# Designing an antibody against an ArsR/SmtB family transcription factor

How can an antibody cover a greasy surface while satisfying the charged and polar groups around it? This largely helical site on an ArsR/SmtB family transcription factor from Roseibium poses that problem.

Target: MIENDIFRALADPTRRSIFEKLANGGKNASELRQGMEISQPAMSQHLAILRKAQLVREERQGRFVNYSVDPKGVTHIAQWFAKYRAFWPARVEALKDLLKEMDQ

Starting antibody Fv: VH: QVQLVQSGAEVKKPGASVKVSCETSGYHVLLFGISWVRQAPGHGLEWMGWILFVAGITNYAQKLQGRVTMTTDTSTSTAYMELRSLRSDDTAVYYCARSFIFDPTLKYWGQGTLVTVSS VL: DIQMTQSPSSVSASVGDRVTITCRASQGISDELAWFQHKPGKAPKLLIYAASTLYSGVPSRFSGSGSGTDFTLTISSLQPEDFATYYCQQLYSAPYTFGQGTRLEIK

The predicted pose of the binder on its target:
Amino acid sequence: MIENDIFRALADPTRRSIFEKLANGGKNASELRQGMEISQPAMSQHLAILRKAQLVREERQGRFVNYSVDPKGVTHIAQWFAKYRAFWPARVEALKDLLKEMDQ
Amino acid sequence: QVQLVQSGAEVKKPGASVKVSCETSGYHVLLFGISWVRQAPGHGLEWMGWILFVAGITNYAQKLQGRVTMTTDTSTSTAYMELRSLRSDDTAVYYCARSFIFDPTLKYWGQGTLVTVSS
Amino acid sequence: DIQMTQSPSSVSASVGDRVTITCRASQGISDELAWFQHKPGKAPKLLIYAASTLYSGVPSRFSGSGSGTDFTLTISSLQPEDFATYYCQQLYSAPYTFGQGTRLEIK
Repeated sequence: MIENDIFRALADPTRRSIFEKLANGGKNASELRQGMEISQPAMSQHLAILRKAQLVREERQGRFVNYSVDPKGVTHIAQWFAKYRAFWPARVEALKDLLKEMDQ
Repeated sequence: QVQLVQSGAEVKKPGASVKVSCETSGYHVLLFGISWVRQAPGHGLEWMGWILFVAGITNYAQKLQGRVTMTTDTSTSTAYMELRSLRSDDTAVYYCARSFIFDPTLKYWGQGTLVTVSS
Repeated sequence: DIQMTQSPSSVSASVGDRVTITCRASQGISDELAWFQHKPGKAPKLLIYAASTLYSGVPSRFSGSGSGTDFTLTISSLQPEDFATYYCQQLYSAPYTFGQGTRLEIK
């Protein structure tokens, strides 16, 4: 289930931070690491997980790879919120907690 | 870069309503929410509520329940806060702030909108 | 609702001083606390989130610590531009309440 892949990818707080940064505009891996205390190999691992979950996509620009949010992932997230809209006003806190519990 | 631009200052009489707009720049607005925070003269910051662009999901501070309505227009990337039945103690600077749907941390703020309620 | 109590309400200090501001939550909030700087006529500015994570672009003289109910913002060497009011905010459970503020005045 693609929704399950998305939530597992976003269970990690580092990956949520990376995804948020890309939601503000496309970046290469060096730009993403600014202000984060993670190694280049760790960043590459996180981006691979996010890409597999269809949350980010990559595009080569010369010798650099540019990352951006994948519209497919946004669509799935939006569809999930719409499906459960009646429960969300009281349950956004529960979603945050669920993502923390899935961090493994 | 992310910017939040709010509508201009307003002067209202008691009993009227005010609607403040907050336009956010950037991509993928469905991944974000807008919180509204106000500061009355001589007072601290007061959280009023938030709205998510996705599905228009809201959460209001209990003290404002029944008087506040928050809405969004995804096509213009704009959030709105309407406060009804205005009282003199609603005089404040009203801020919008943007957060990620999975992290309520308020990283980006609008410039503020002064709403003055006086007879 | 979770109440946030800041201490002190105001502090007067000189450039170069070390300043400490505390924030206490009425119940456990894990590390879900942010610190803001607010200057007259400007929007609030995020300094610290997750209790201790320095926000991008914030000078390293600012640091945060704590978890559970007791939290501290420290400015290691006060600068003239640090004159402001400081607020904590809990992000554990809506309503996401602020502390009452701490006014920092430069002597």

All structures and binding effects here are computed, not measured. Numbering runs sequentially along each chain. Antibody residues are marked heavy or light, and the rest are the target's. Each round alters the template, the best design so far.

## Round 1: light Y92R

Light Tyr92 makes a backbone hydrogen bond to target Lys96. What does arginine do here?

Result: Predicted binding is stronger, and the change enters the template. Arginine keeps that bond and adds a salt bridge to target Asp97, which probably outweighs light Tyr96's lost hydrogen bond to Glu93.

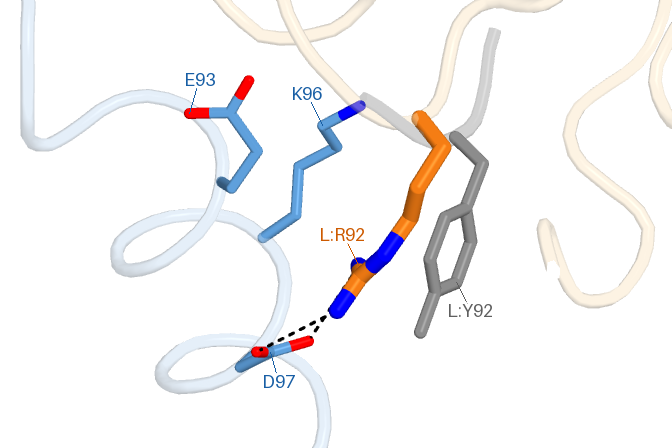
Light Y92R, with the old side chain gray, the new one orange, and target Glu93, Lys96 and Asp97 blue. Dashes in these pictures mark polar contacts in a single prediction; the text goes by what most predictions agree on, which may be fewer bonds.

## Round 2: heavy L30F/D103G

Heavy Leu30 rests against target Val74, and heavy Asp103 lies near the like-charged Glu20. How do phenylalanine and glycine compare?

Result: The pair is predicted to destabilize the complex and is dropped. The repulsion disappears, but phenylalanine only grazes Val74. Poorer packing or a looser loop may be responsible.

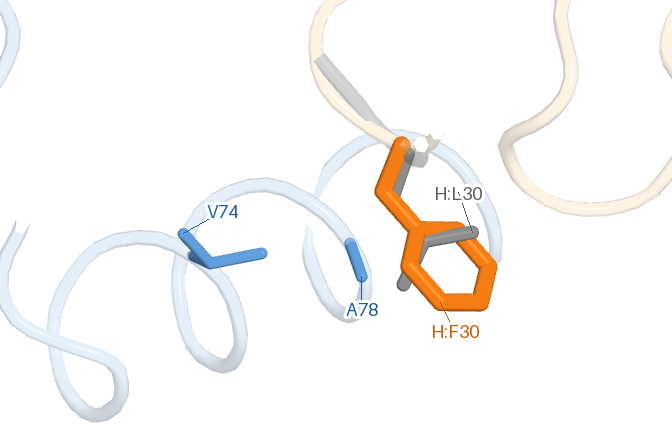
Heavy L30F beside target Val74 and Ala78.

## Round 3: heavy F32Y / light Y96Q

Heavy Phe32 contacts target Ala23, while light Tyr96 skims Val92 and Glu93. What if both become more polar?

Result: Predicted binding is far weaker, and the template stands. No reliable bound arrangement emerges, leaving the cause unclear.

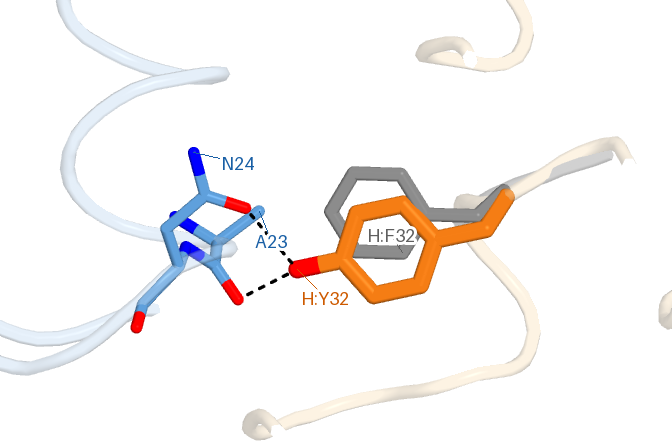
Heavy F32Y near target Ala23 and Asn24.

## Round 4: heavy L52I/V54K

In CDR-H2, heavy Leu52 touches target Phe81, and heavy Val54 touches Ala78 and Phe81. How do isoleucine and lysine fare?

Result: They are predicted to destabilize the complex greatly and are discarded. Isoleucine meets Phe81 and Trp88, but lysine finds no lasting partner, suggesting that charge suits this nonpolar patch poorly.

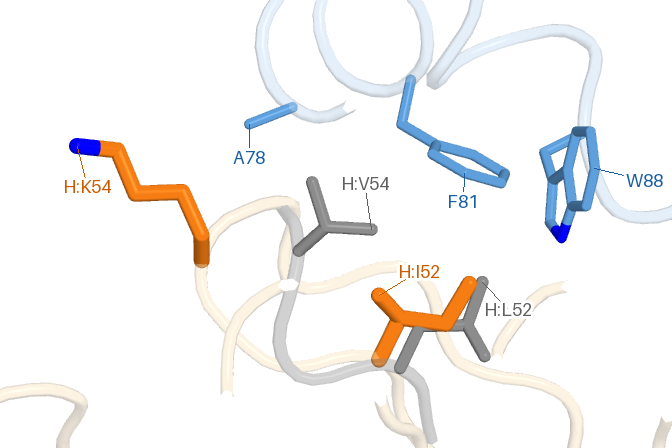
Heavy L52I/V54K with target Ala78, Phe81 and Trp88.

## Round 5: heavy R98Y

Heavy Arg98, at the base of CDR-H3, hydrogen-bonds to target Asn24. What happens with tyrosine?

Result: The template stays, as predicted binding is much weaker. The antibody's placement becomes uncertain; a rigid ring may be unable to reproduce arginine's bonding geometry.

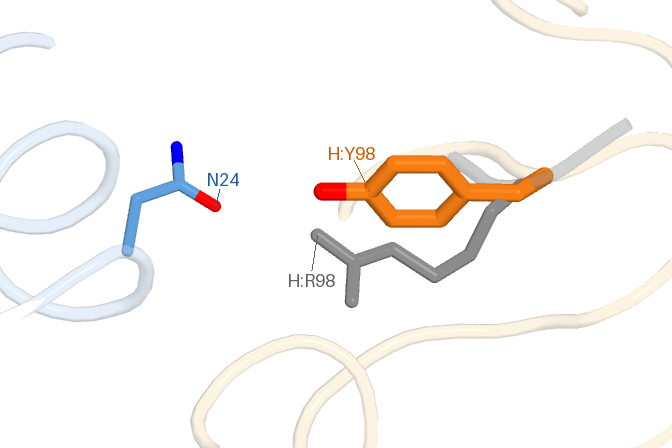
Heavy R98Y beside target Asn24.

## Round 6: heavy H28Y/F100V

Heavy His28 meets target Ala23 and Val69, and heavy Phe100 covers Phe19 and Glu20. What if the first grows and the second shrinks?

Result: Predicted binding is far weaker, so neither is kept. The model settles on no convincing complex. Crowding or lost aromatic packing could each contribute.

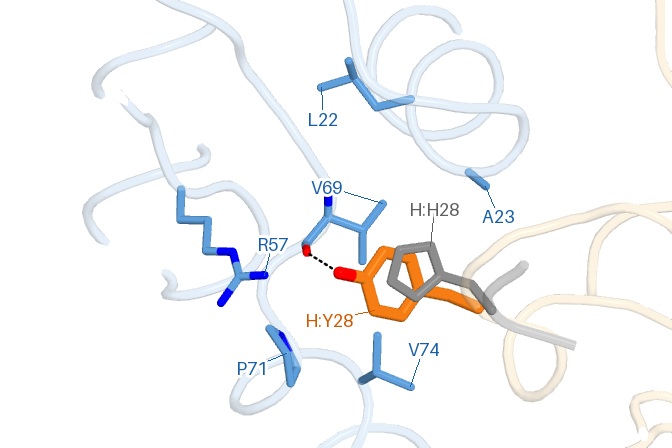
Heavy H28Y among target Ala23, Val69, Pro71 and Val74.

## Round 7: heavy A55W / light S30Y

Heavy Ala55 lies against target Arg85 and makes a backbone hydrogen bond to it; light Ser30 brushes Lys100. What do large rings do?

Result: The changes are predicted to destabilize the complex severely and are set aside. Without a dependable structure, excess bulk is only a guess at the cause.

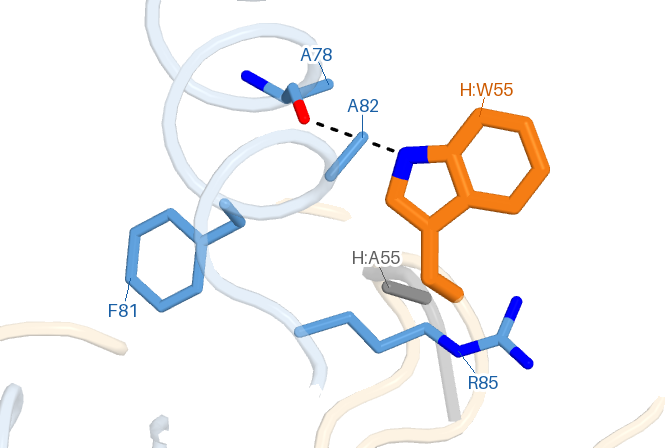
Heavy A55W near target Phe81, Ala82 and Arg85.

## Round 8: light S30N

Light Ser30, in CDR-L1, only just reaches target Lys100. How does asparagine compare?

Result: Predicted binding is essentially unchanged, and the template keeps serine. Asparagine touches Lys100 just as faintly, consistent with a peripheral position.

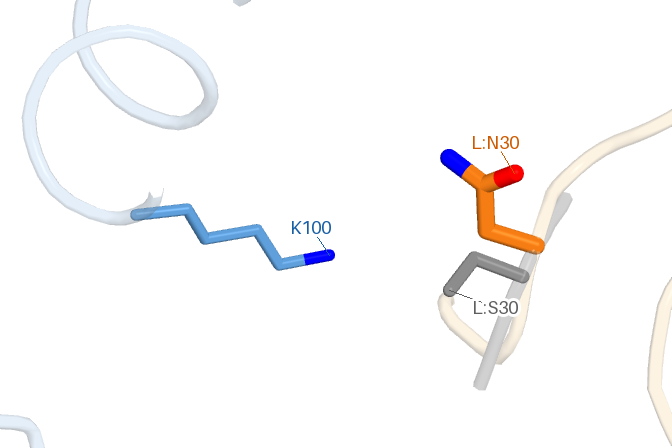
Light S30N beside target Lys100.

## Round 9: heavy I101E

Heavy Ile101, in CDR-H3, leans on target Phe81. What follows from placing glutamate there?

Result: Much weaker predicted binding leaves the template as it is. No trustworthy placement is found, plausibly because burying a carboxylate among hydrophobic residues strips away its water without compensation.

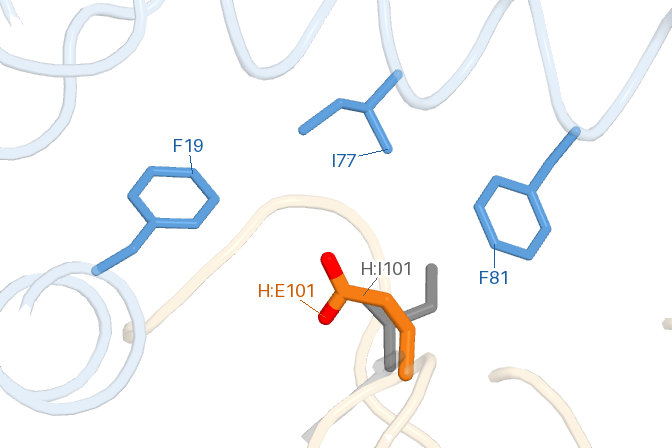
Heavy I101E laid onto the template's pose, with target Phe19, Ile77 and Phe81.

## Round 10: heavy L30Q/F102L

Heavy Leu30 contacts target Val74, while heavy Phe102 nestles among Phe7, Leu10, Ile77, Phe81 and Leu95. How do glutamine and leucine fare?

Result: Predicted binding is far weaker, and both are dropped. Glutamine still meets Val74. Leucine touches Leu10, Leu95 and Leu99 but loses Phe7, Ile77 and Phe81, so an underfilled pocket is a likely, though unisolated, cause.

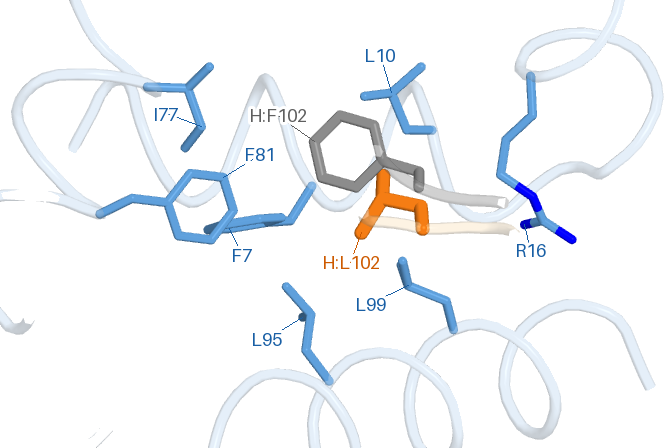
Heavy F102L among target Phe7, Leu10, Ile77, Phe81 and Leu95.

## Round 11: heavy H28M/W50M

Heavy His28 sits against target Ala23 and Val69, and heavy Trp50 against Val92. What if both become methionine?

Result: The pair is predicted to stabilize the complex and joins the template. Heavy Met28 retains Val69, heavy Met50 has no persistent target contact, and heavy Leu52 gains Trp88. Several other contacts disappear, so the contacts do not readily explain the gain.

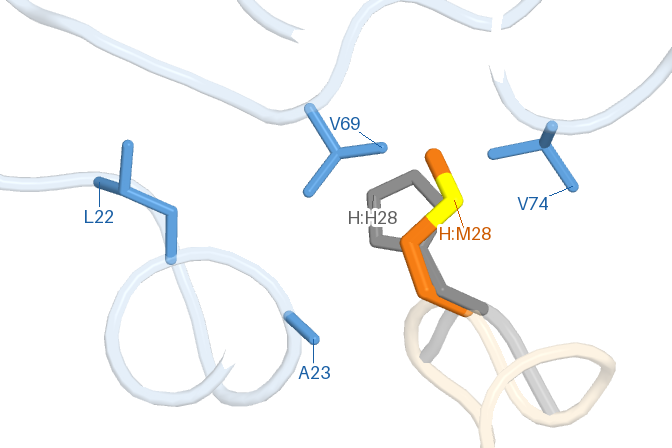
Heavy H28M with target Ala23, Val69 and Val74.

## Round 12: heavy V54A/I101M

Heavy Val54 touches target Ala78 and shares Phe81 with heavy Ile101. What do alanine and methionine do?

Result: Predicted binding is stronger, and both are carried forward. Alanine keeps valine's partners, while methionine trades Phe81 for Leu10, Phe19 and Ile77. Heavy Met28 also gains Pro71 and Val74. The flexible reach of heavy Met101 may help, though this round cannot separate the changes.

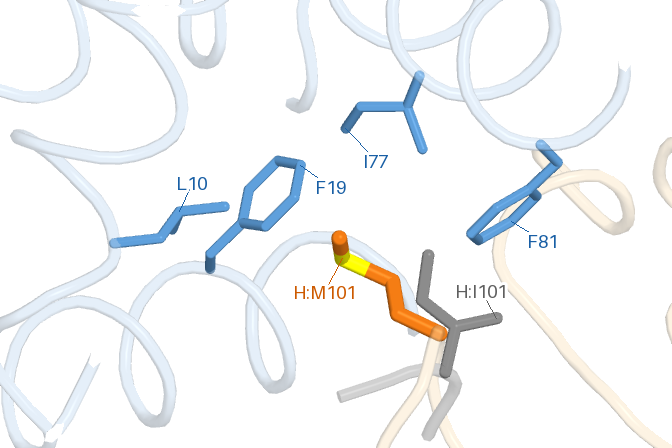
Heavy I101M among target Leu10, Phe19, Ile77 and Phe81.

## Round 13: heavy M101V

Heavy Met101 reaches target Leu10, Phe19 and Ile77. How does a short, branched side chain compare?

Result: Valine is predicted to destabilize the complex sharply, so methionine stays. Valine contacts Phe81 instead. With glutamate and isoleucine also in view, this position appears to favor length combined with nonpolar character.

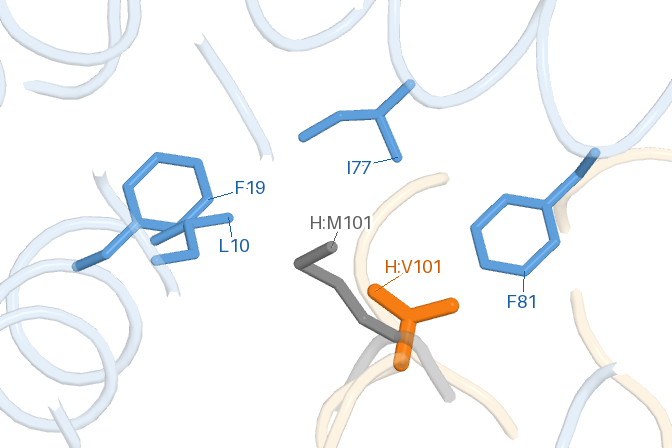
Heavy M101V with target Leu10, Phe19, Ile77 and Phe81.

## Round 14: heavy R98K

Heavy Arg98 hydrogen-bonds to target Asn24. What happens with lysine, which is also positive?

Result: Predicted binding is much weaker, and arginine remains. Lysine still bonds to Asn24, but heavy Met28 loses Pro71 and Val74. Since tyrosine also fares poorly, arginine's flat guanidinium group may help position the neighboring loop.

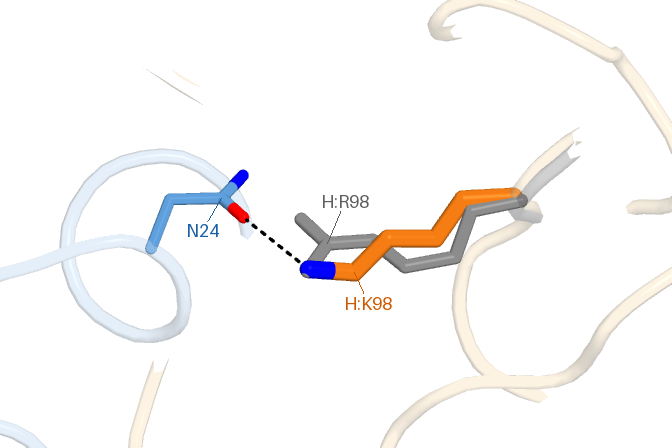
Heavy R98K beside target Asn24.

## Round 15: heavy Y27F/A55G

Heavy Tyr27 lies against target Gly25; heavy Ala55 touches Ala82 and makes a backbone hydrogen bond to Arg85. What does trimming both do?

Result: The pair is predicted to destabilize the complex greatly and is left out. Phenylalanine holds no steady contact, and glycine merely brushes Arg85. The missing hydroxyl, the missing methyl or both may unsettle the loops.

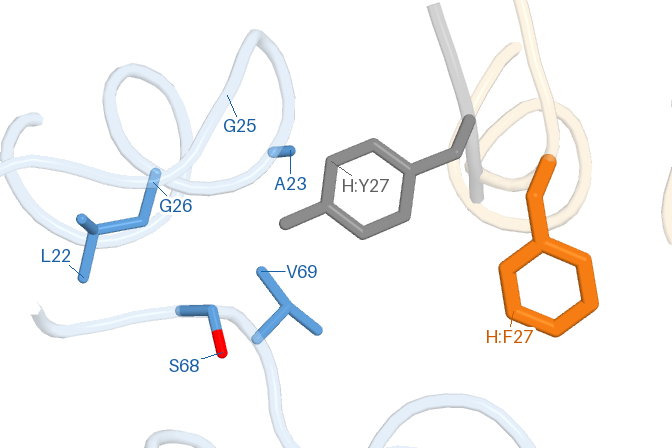
Heavy Y27F near target Ala23, Gly25 and Gly26.

## Round 16: heavy L30W/K107Y

Heavy Leu30 contacts target Val74, and heavy Lys107 lies along Glu20 in a salt bridge. How do aromatic replacements fare?

Result: The template holds, because predicted binding is far weaker. The bound arrangement is unresolved, but tyrosine cannot form a salt bridge, and tryptophan may crowd the helix.

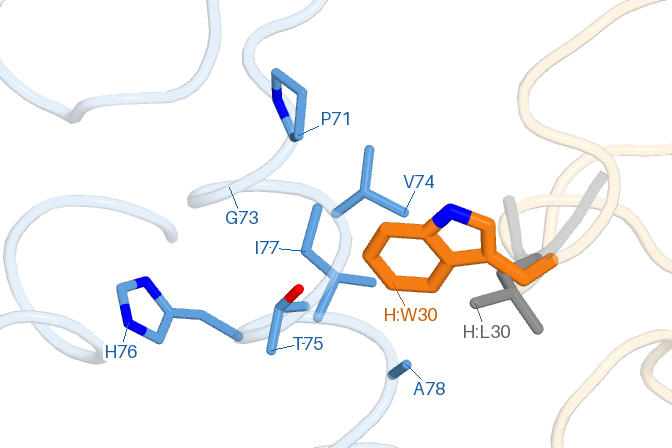
Heavy L30W laid onto the template's pose, with target Val74, Ile77 and Ala78.

## The final design

The best design is the template from round 12, carrying light Y92R and heavy H28M/W50M/V54A/I101M. Its predicted binding is far stronger than the starting antibody's, and its interface is modelled with confidence.

Final sequence: VH: QVQLVQSGAEVKKPGASVKVSCETSGYMVLLFGISWVRQAPGHGLEWMGMILFAAGITNYAQKLQGRVTMTTDTSTSTAYMELRSLRSDDTAVYYCARSFMFDPTLKYWGQGTLVTVSS VL: DIQMTQSPSSVSASVGDRVTITCRASQGISDELAWFQHKPGKAPKLLIYAASTLYSGVPSRFSGSGSGTDFTLTISSLQPEDFATYYCQQLRSAPYTFGQGTRLEIK

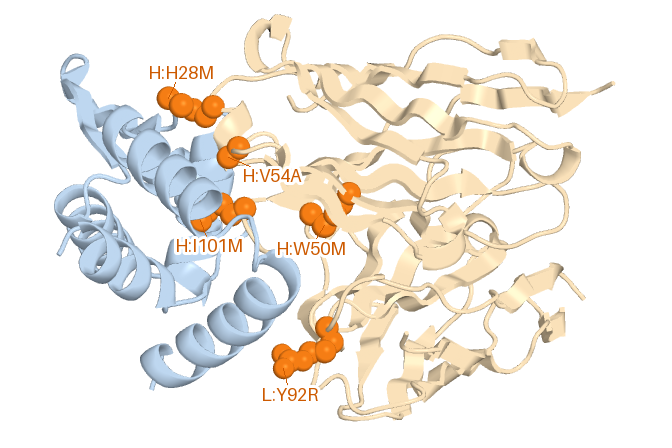
The final complex, with the target pale blue, the antibody pale orange and the changed side chains as orange spheres.

## What this target wants

The predictions favor a hydrophobic center built on CDR-H3: a long, flexible methionine at heavy 101 reaching target Leu10, Phe19 and Ile77, flanked by heavy Phe100 and Phe102. Around it, heavy Met28, Leu30 and Leu31 cover target Val74, and the small heavy Ala54 and Ala55 fit against Ala78, Phe81 and Ala82. Of these positions, only heavy 101 is tested alone.

At the polar rim, they favor arginine at heavy 98 for target Asn24 and at light 92 for Asp97. The modelled complex also pairs heavy Lys107 with Glu20, light Glu32 with Lys96, and light Asp31 with Lys100.

The predictions argue against a short or acidic residue at heavy 101 and against replacing heavy Arg98, even with lysine. Paired changes suggest, less firmly, avoiding charge at heavy 54, large rings at heavy 30 and 55, and smaller side chains at heavy 100 and 102.